Editing a nanobody against a Cytophagia McjB domain protein

An aspartate puts a negative charge on a site made largely of loops, among threonines, prolines and other nonpolar residues. The site belongs to the target, a microcin J25-processing protein McjB C-terminal domain-containing protein from Cytophagia. Every structure and binding outcome here is a prediction, with no experiment behind it.

Target: MKRLTLTQLKNICLSIRESIELNKSKTNLFKEFPQGCCRDASLIVGIILKKMGAIELVYCRRDFDLHYKSHAWLEYNSFIIDITADQFDTTIPNVIVSRTPIMPFHQKQHEEPLTFSIAGMDAIDLLKDMEIIEGALSPKFSS

Starting nanobody: DVQLVESGGGLVQPGGSLRLSCAASESIAGINLLAWYRQGPGEQRELVAVILLSGKTTYADSVKGRFTISRDNAKNMVYLLMSNLRPEDTAVYYCNRNGEEPWGQGTQVTVSS

Computed backbone of the complex, before any changes:
Amino acid sequence: MKRLTLTQLKNICLSIRESIELNKSKTNLFKEFPQGCCRDASLIVGIILKKMGAIELVYCRRDFDLHYKSHAWLEYNSFIIDITADQFDTTIPNVIVSRTPIMPFHQKQHEEPLTFSIAGMDAIDLLKDMEIIEGALSPKFSS
Amino acid sequence: DVQLVESGGGLVQPGGSLRLSCAASESIAGINLLAWYRQGPGEQRELVAVILLSGKTTYADSVKGRFTISRDNAKNMVYLLMSNLRPEDTAVYYCNRNGEEPWGQGTQVTVSS
């Protein structure tokens, strides 16, 4: 079993986020990224990580009441991975890869293995959007 | 690398107050997220309070209403004002940026009757 390192995870997440930002107008699910995209962004990140050999990815979720709807992110090898936390405050880091929770809302209420079924009714749109986002990724994660 | 040095811990009675300080070796004016964590004996390190570059603060449920985090960018300082302290607040307290290494040595707070 080959584990992705902190540096690899940060670089991949930065690349994915850059691709989403540059191409969001061409997508169905990411037009308002990072707003309202936490599930879909987590799925895209998770699928790409799986293609790079990551296993045992966990989809994490916390539901909010009156003032917040919900938030979702990934856990992998005890890393919290979140590329949409700045939807709540633009000064929150826009890519989070951390073994330590950095916001109170990273206290999960629900977790499940990451599977594509989480996309639900958005599955077809997500596949189309992922082709755009993955196809526009930086050719390499140069150091 | 920014070094963060915690101070101000001590022994205090239940119901008491204490202010922790965190001195940064470099400017914190551009640091998005500064936080206090704590770790009790045999426990995992837990998030206590966060202050964002925007000035917004957020707290763990266990300390909400009792603790106040603040930052003074001009002095490169982060503070944690703790009031109405309880024995379960006993821990080593750590100041940290963005949840990243390195961690400081922390400052011990002991709440004992």
């Amino acid at each position: 079993m080959k584990r992705l390192t902190l540096t690899q995870l940060k670089n991949i997440c930065l690349s994915i986020r850059e691709s989403i930002e540059l191409n969001k107008s061409k997508t169905n699910l990411f037009k308002e990224f990072p707003q309202g995209c936490c599930r879909d962004a987590s799925l895209i990140v998770g699928i790409i990580l799986k293609k790079m050999g990551a296993i045992e990815l966990v989809y994490c979720r916390r539901d909010f009441d009156l003032h917040y709807k919900s938030h979702a992110w990934l856990e992998y090898n005890s890393f919290i991975i979140d590329i949409t936390a700045d939807q709540f405050d633009t000064t929150i880091p826009n890519v989070i890869v951390s073994r330590t929770p950095i916001m109170p809302f990273h206290q999960k209420q629900h977790e499940e293995p990451l599977t594509f079924s989480i996309a639900g009714m958005d599955a077809i749109d997500l596949l189309k959007d992922m082709e755009i986002i993955e196809g526009a990724l930086s050719p390499k994660f140069s150091s | 690398d920014v070094q963060l040095v915690e101070s101000g811990g001590g022994l205090v009675q239940p119901g008491g107050s204490l202010r922790l300080s965190c001195a940064a070796s470099e400017s914190i004016a551009g640091i998005n997220l500064l936080a206090w964590y704590r770790q009790g004996p045999g426990e995992q390190r837990e998030l206590v309070a966060v202050i964002l570059l925007s000035g917004k603060t957020t707290y763990a449920d266990s300390v909400k209403g009792r603790f106040t985090i603040s930052r003074d960018n001009a002095k490169n300082m982060v503070y944690l004002l703790m009031s109405n302290l309880r024995p379960e607040d006993t821990a080593v307290y750590y100041c940290n940026r963005n949840g990243e290494e390195p961690w400081g040595q922390g400052t011990q707070v002991t709440v004992s009757s």

Numbering runs sequentially along each chain, without an antibody scheme. The aspartate, target D89, initially meets binder L52, S54 and K56 in CDR2. Binder L33, Y37, L47 and T58 cover the target stretch from T100 to P104. Each candidate is built from and compared with the template, the best design so far.

Candidate 1. Up, down, or flat: binding after L52Y+K56L? Prediction: Sharply down. In the template, binder L52 rests against target D89 and I92, while binder K56 forms a salt bridge with that aspartate. The candidate has no reliable pose. Tyrosine may be too bulky here, and leucine cannot pair with a charge, but the two effects cannot be separated.

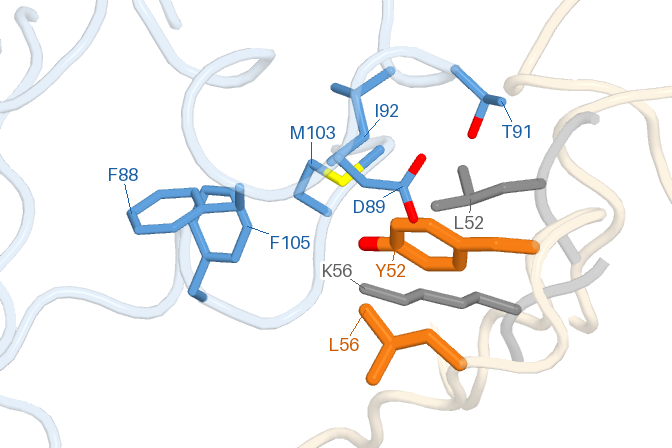
L52Y+K56L near target D89, T91 and I92, with old side chains gray, new ones orange and target residues blue. Dashes in these pictures mark polar contacts in a single prediction; some don't hold up in repeat predictions, and the text doesn't count them.

Candidate 2. Is the effect of V50P on affinity positive, negative, or null? Prediction: Negative. Binder V50, in CDR2, only grazes target I102, M103 and P104, whereas proline packs against the latter two. These contacts do not explain the loss. Proline restricts the backbone and lacks an amide hydrogen, so it may disturb the binder's own strand.

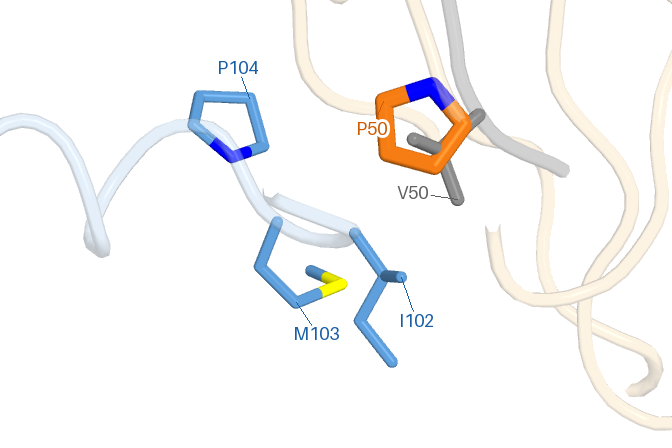
V50P beside target I102, M103 and P104.

Candidate 3. Does the G99N variant gain or lose affinity for the target? Prediction: It loses affinity. Binder G99, in CDR3, brushes target S98, T100 and I102, and with asparagine the placement of the binder becomes uncertain. The position may need glycine's small size or backbone freedom.

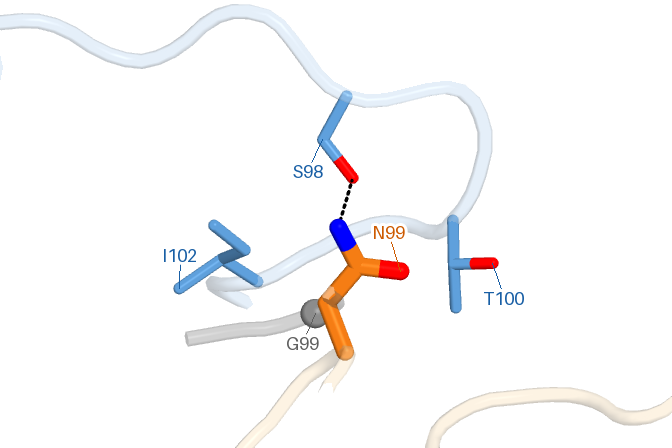
G99N beside target S98, T100 and I102.

Candidate 4. How does S54D alter the way the binder recognises the target? Prediction: Recognition worsens greatly. Binder S54 hydrogen-bonds to target D89 and, through its backbone, to target T91. No dependable complex emerges after the edit, probably because a hydroxyl donor gives way to a negative charge facing another.

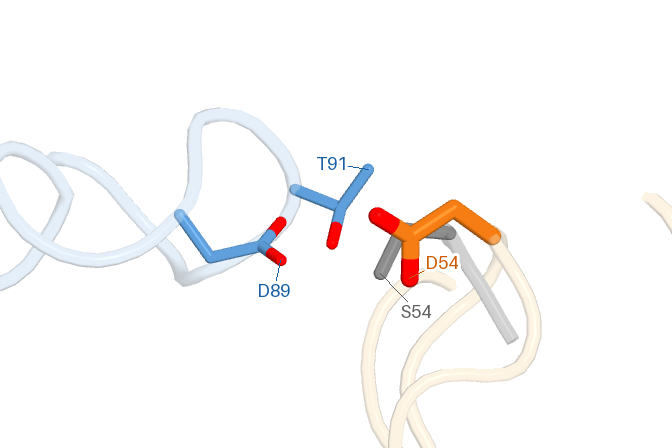
S54D beside target D89 and T91.

Candidate 5. Is binding up, down, or flat after K56R? Prediction: Flat. The binder lysine's salt bridge with target D89 is replaced by glancing arginine contact with target F88 and D89. The positive charge remains, but the close pairing appears dispensable. The template keeps lysine.

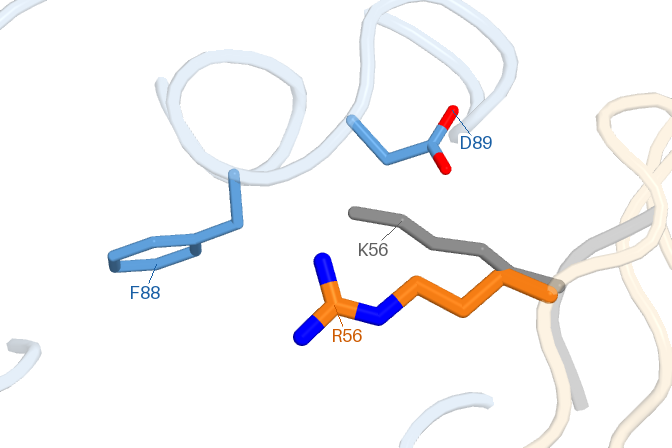
K56R beside target F88 and D89.

Candidate 6. Does L52K have a positive, negative, or null effect on affinity? Prediction: Strongly negative. A lysine near target D89 might seem attractive, yet the binder leucine it replaces also touches nonpolar target I92, and the candidate finds no convincing pose. Partly burying a long, charged side chain probably costs more than any attraction returns.

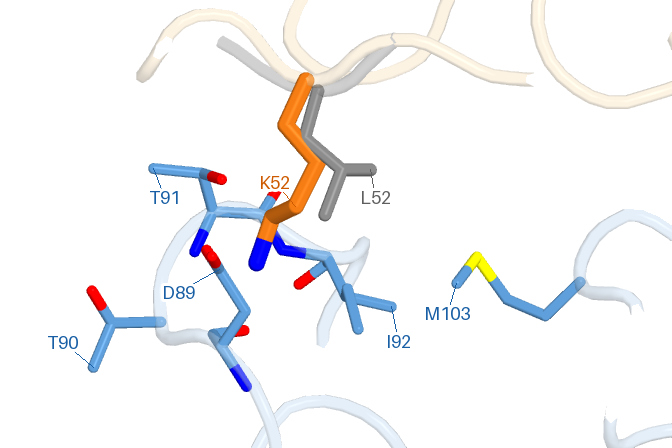
L52K laid onto the template's pose, near target D89, T91 and I92.

Candidate 7. Is affinity gained or lost with L33K? Prediction: Much is lost. Binder L33, in CDR1, lies against target I102 and M103, while the lysine variant cannot be placed with confidence. Those hydrophobic side chains likely offer a charged amine nothing in exchange for the water it must shed.

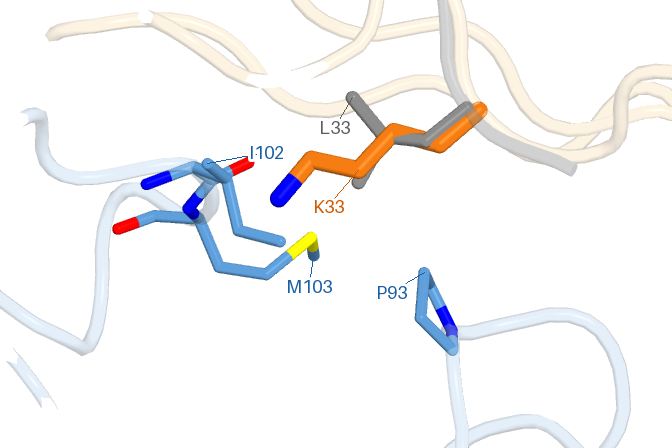
L33K laid onto the template's pose, near target P93, I102 and M103.

Candidate 8. What does E100T do to recognition of the target? Prediction: Recognition is essentially unchanged. Neither side chain at this CDR3 position keeps a consistent target contact. Elsewhere, binder N32 loses its hydrogen bond to the backbone of target T91, at little apparent cost. The edit is not kept.

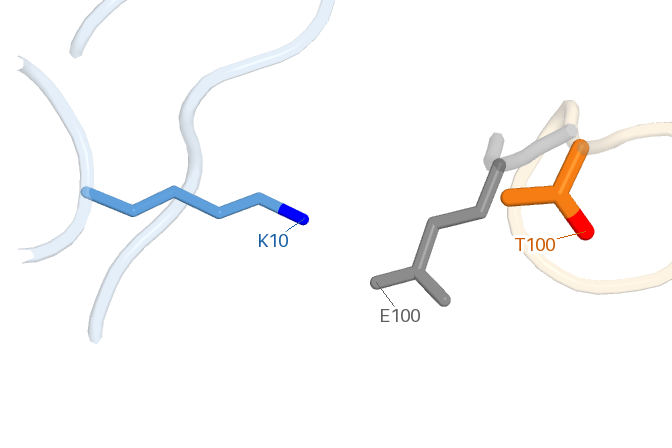
E100T shown with target K10.

Candidate 9. Up, down, or flat: binding after N32D+L53M? Prediction: Far down. Binder N32 in CDR1 and L53 in CDR2 both touch target T91, and the edited binder has no trustworthy pose. Aspartate cannot donate asparagine's hydrogen bond to the target backbone, and methionine is more flexible than leucine. Either edit could be responsible. The starting nanobody is still the template.

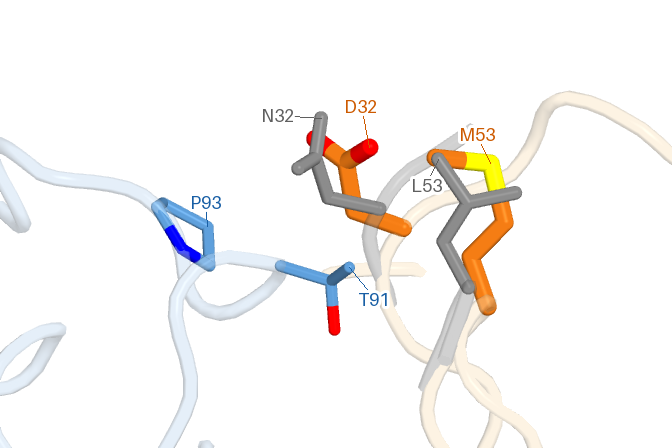
N32D+L53M beside target T91 and P93.

Candidate 10. Is the effect of T58F on affinity positive, negative, or null? Prediction: Positive. Binder T58, in CDR2, reaches only target P104, whereas phenylalanine spreads across target M103, P104 and F105. A broad ring plausibly suits this nonpolar patch better than a short, polar side chain. Binder K56 also gains packing against target D89. This candidate becomes the template.

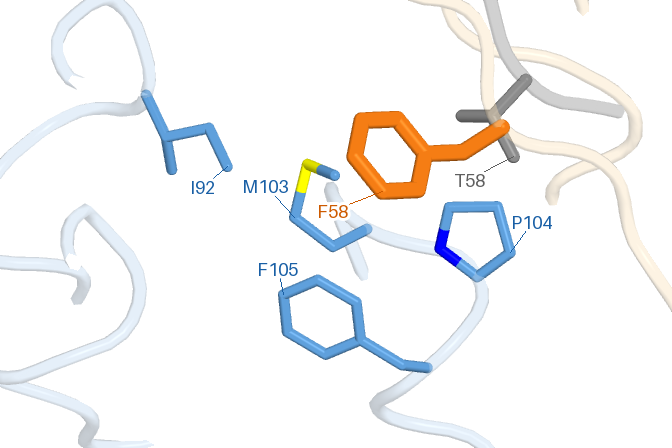
T58F beside target I92, M103, P104 and F105.

Candidate 11. Does the L53Q+K56G variant gain or lose affinity? Prediction: It gains affinity. Binder Q53 keeps leucine's contact with target T91. Binder K56, which in this template hydrogen-bonds to the backbone of target F88 and leans on target D89, becomes a glycine that scarcely reaches the aspartate. Meanwhile, binder F58 gains contact with target I92. Removing lysine may let the ring settle, or glutamine may better suit a polar neighbour, but neither edit is tested alone. Both carry forward.

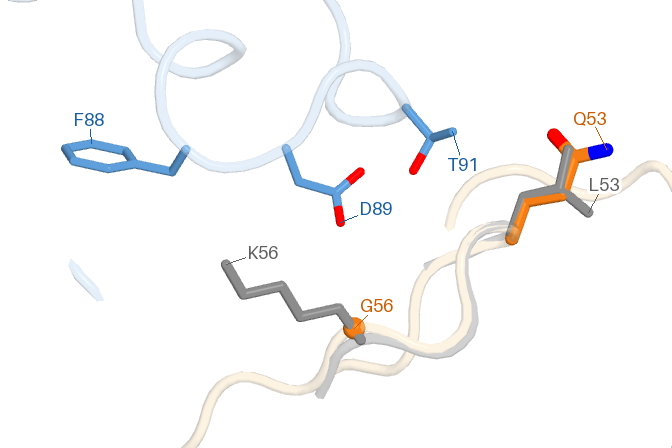
L53Q+K56G beside target F88, D89 and T91.

Candidate 12. How does L33F alter recognition of the target? Prediction: Recognition worsens. Binder L33 now packs against target I102, and phenylalanine adds target P93, I96 and M103. Other contacts appear too, including a backbone hydrogen bond from binder L47 to target Q107. However, binder V50, L52 and Q53 lose their packing against target P104, D89 and T91, respectively, and binder D61 approaches the like-charged target D65. The larger ring seems to shift the binder, winning local contact at the expense of the overall fit.

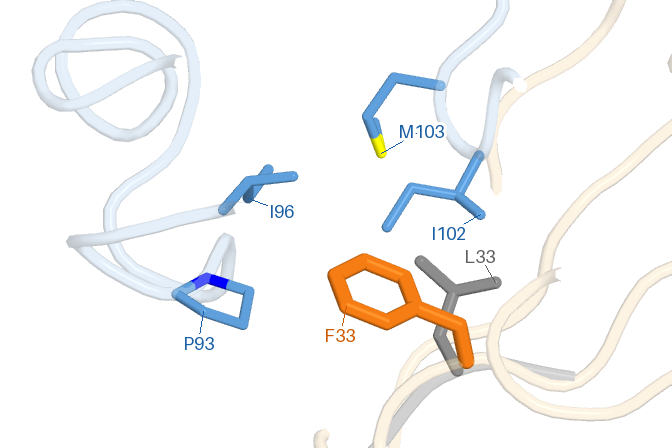
L33F, with the old binder laid onto the new pose, near target P93, I96, I102 and M103.

Candidate 13. Does binding go up, go down, or stay flat after L52V? Prediction: Up. Valine keeps leucine's contact with target D89 but gives up target I92. Binder L33 gains packing against target P93 and M103, and the backbone of binder S54 regains its hydrogen bond to target T91. A shorter nonpolar side chain may allow its neighbours to seat more closely. The edit joins the template.

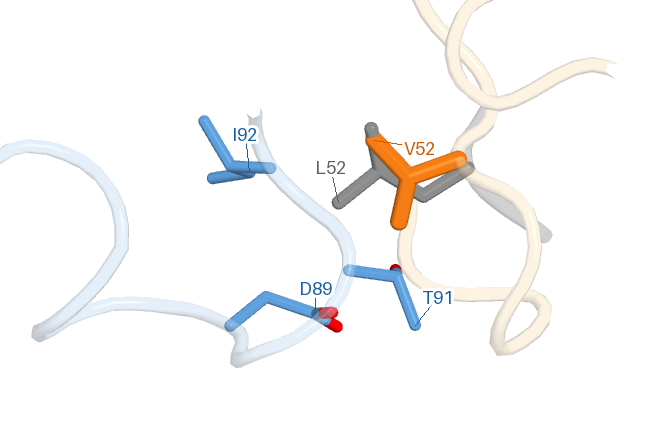
L52V beside target D89, T91 and I92.

Candidate 14. Is the effect of F58L+G99N on affinity positive, negative, or null? Prediction: Strongly negative. Binder F58 covers target I92, M103, P104 and F105, while binder G99 skims target T100 and I102. With both replaced, the pose is uncertain. G99N was already unfavourable in an earlier template, so this pair cannot establish what losing the ring costs.

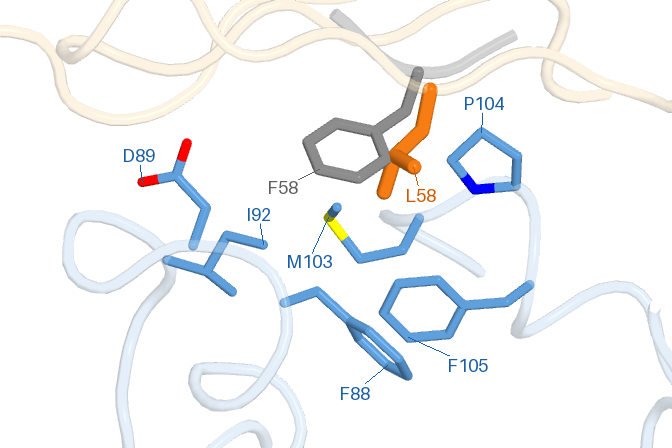
F58L from this pair of edits, near target I92, M103, P104 and F105.

Candidate 15. Does the binder gain or lose affinity with F58L alone? Prediction: It loses a great deal. Leucine retains contact with target P104 and F105 but no longer reaches target I92 or M103. New packing between binder W103 and target T100 does not compensate. Being hydrophobic appears insufficient here without the ring's breadth.

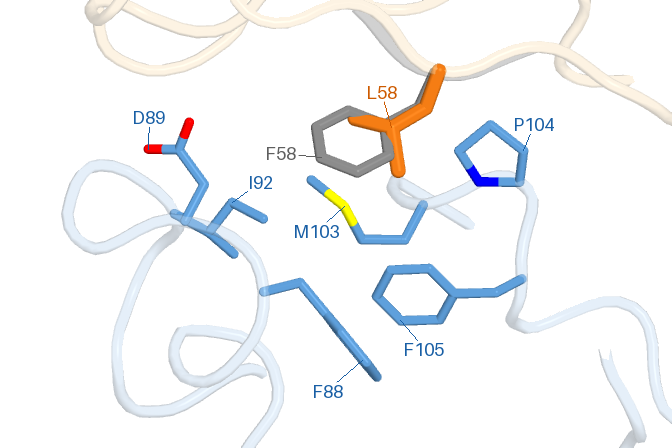
F58L alone, near target I92, M103, P104 and F105.

The best design is candidate 13, which carries L52V+L53Q+K56G+T58F and is predicted to bind far better than the starting nanobody.

Final nanobody: DVQLVESGGGLVQPGGSLRLSCAASESIAGINLLAWYRQGPGEQRELVAVIVQSGGTFYADSVKGRFTISRDNAKNMVYLLMSNLRPEDTAVYYCNRNGEEPWGQGTQVTVSS

Its interface is modelled with confidence. It also includes a salt bridge from binder framework residue D61 to target R62, although binder K64 puts a like charge near that arginine.

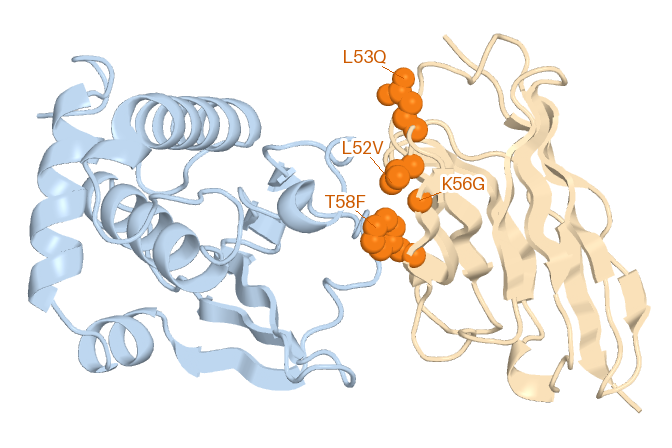
The final complex, with the target pale blue, the binder pale orange and side chains that differ from the start as orange spheres.

For this target, the predictions favor nonpolar cover over the I102 to F105 loop: an aromatic ring at binder position 58 and leucine at 33, supported by binder L47 and V50. Binder Y37, never edited, adds a hydrogen bond to the backbone of target P101. Around target D89 and T91, they favor a compact hydrophobic residue at binder position 52, a hydrogen-bonding serine at 54, and glutamine at 53 together with glycine at 56. A salt bridge to target D89 appears unnecessary. On the binder, they argue against lysine at 33 or 52, extra bulk at 33 and possibly 52, an acid at 54, proline at 50, asparagine at 99, and giving up the ring at 58.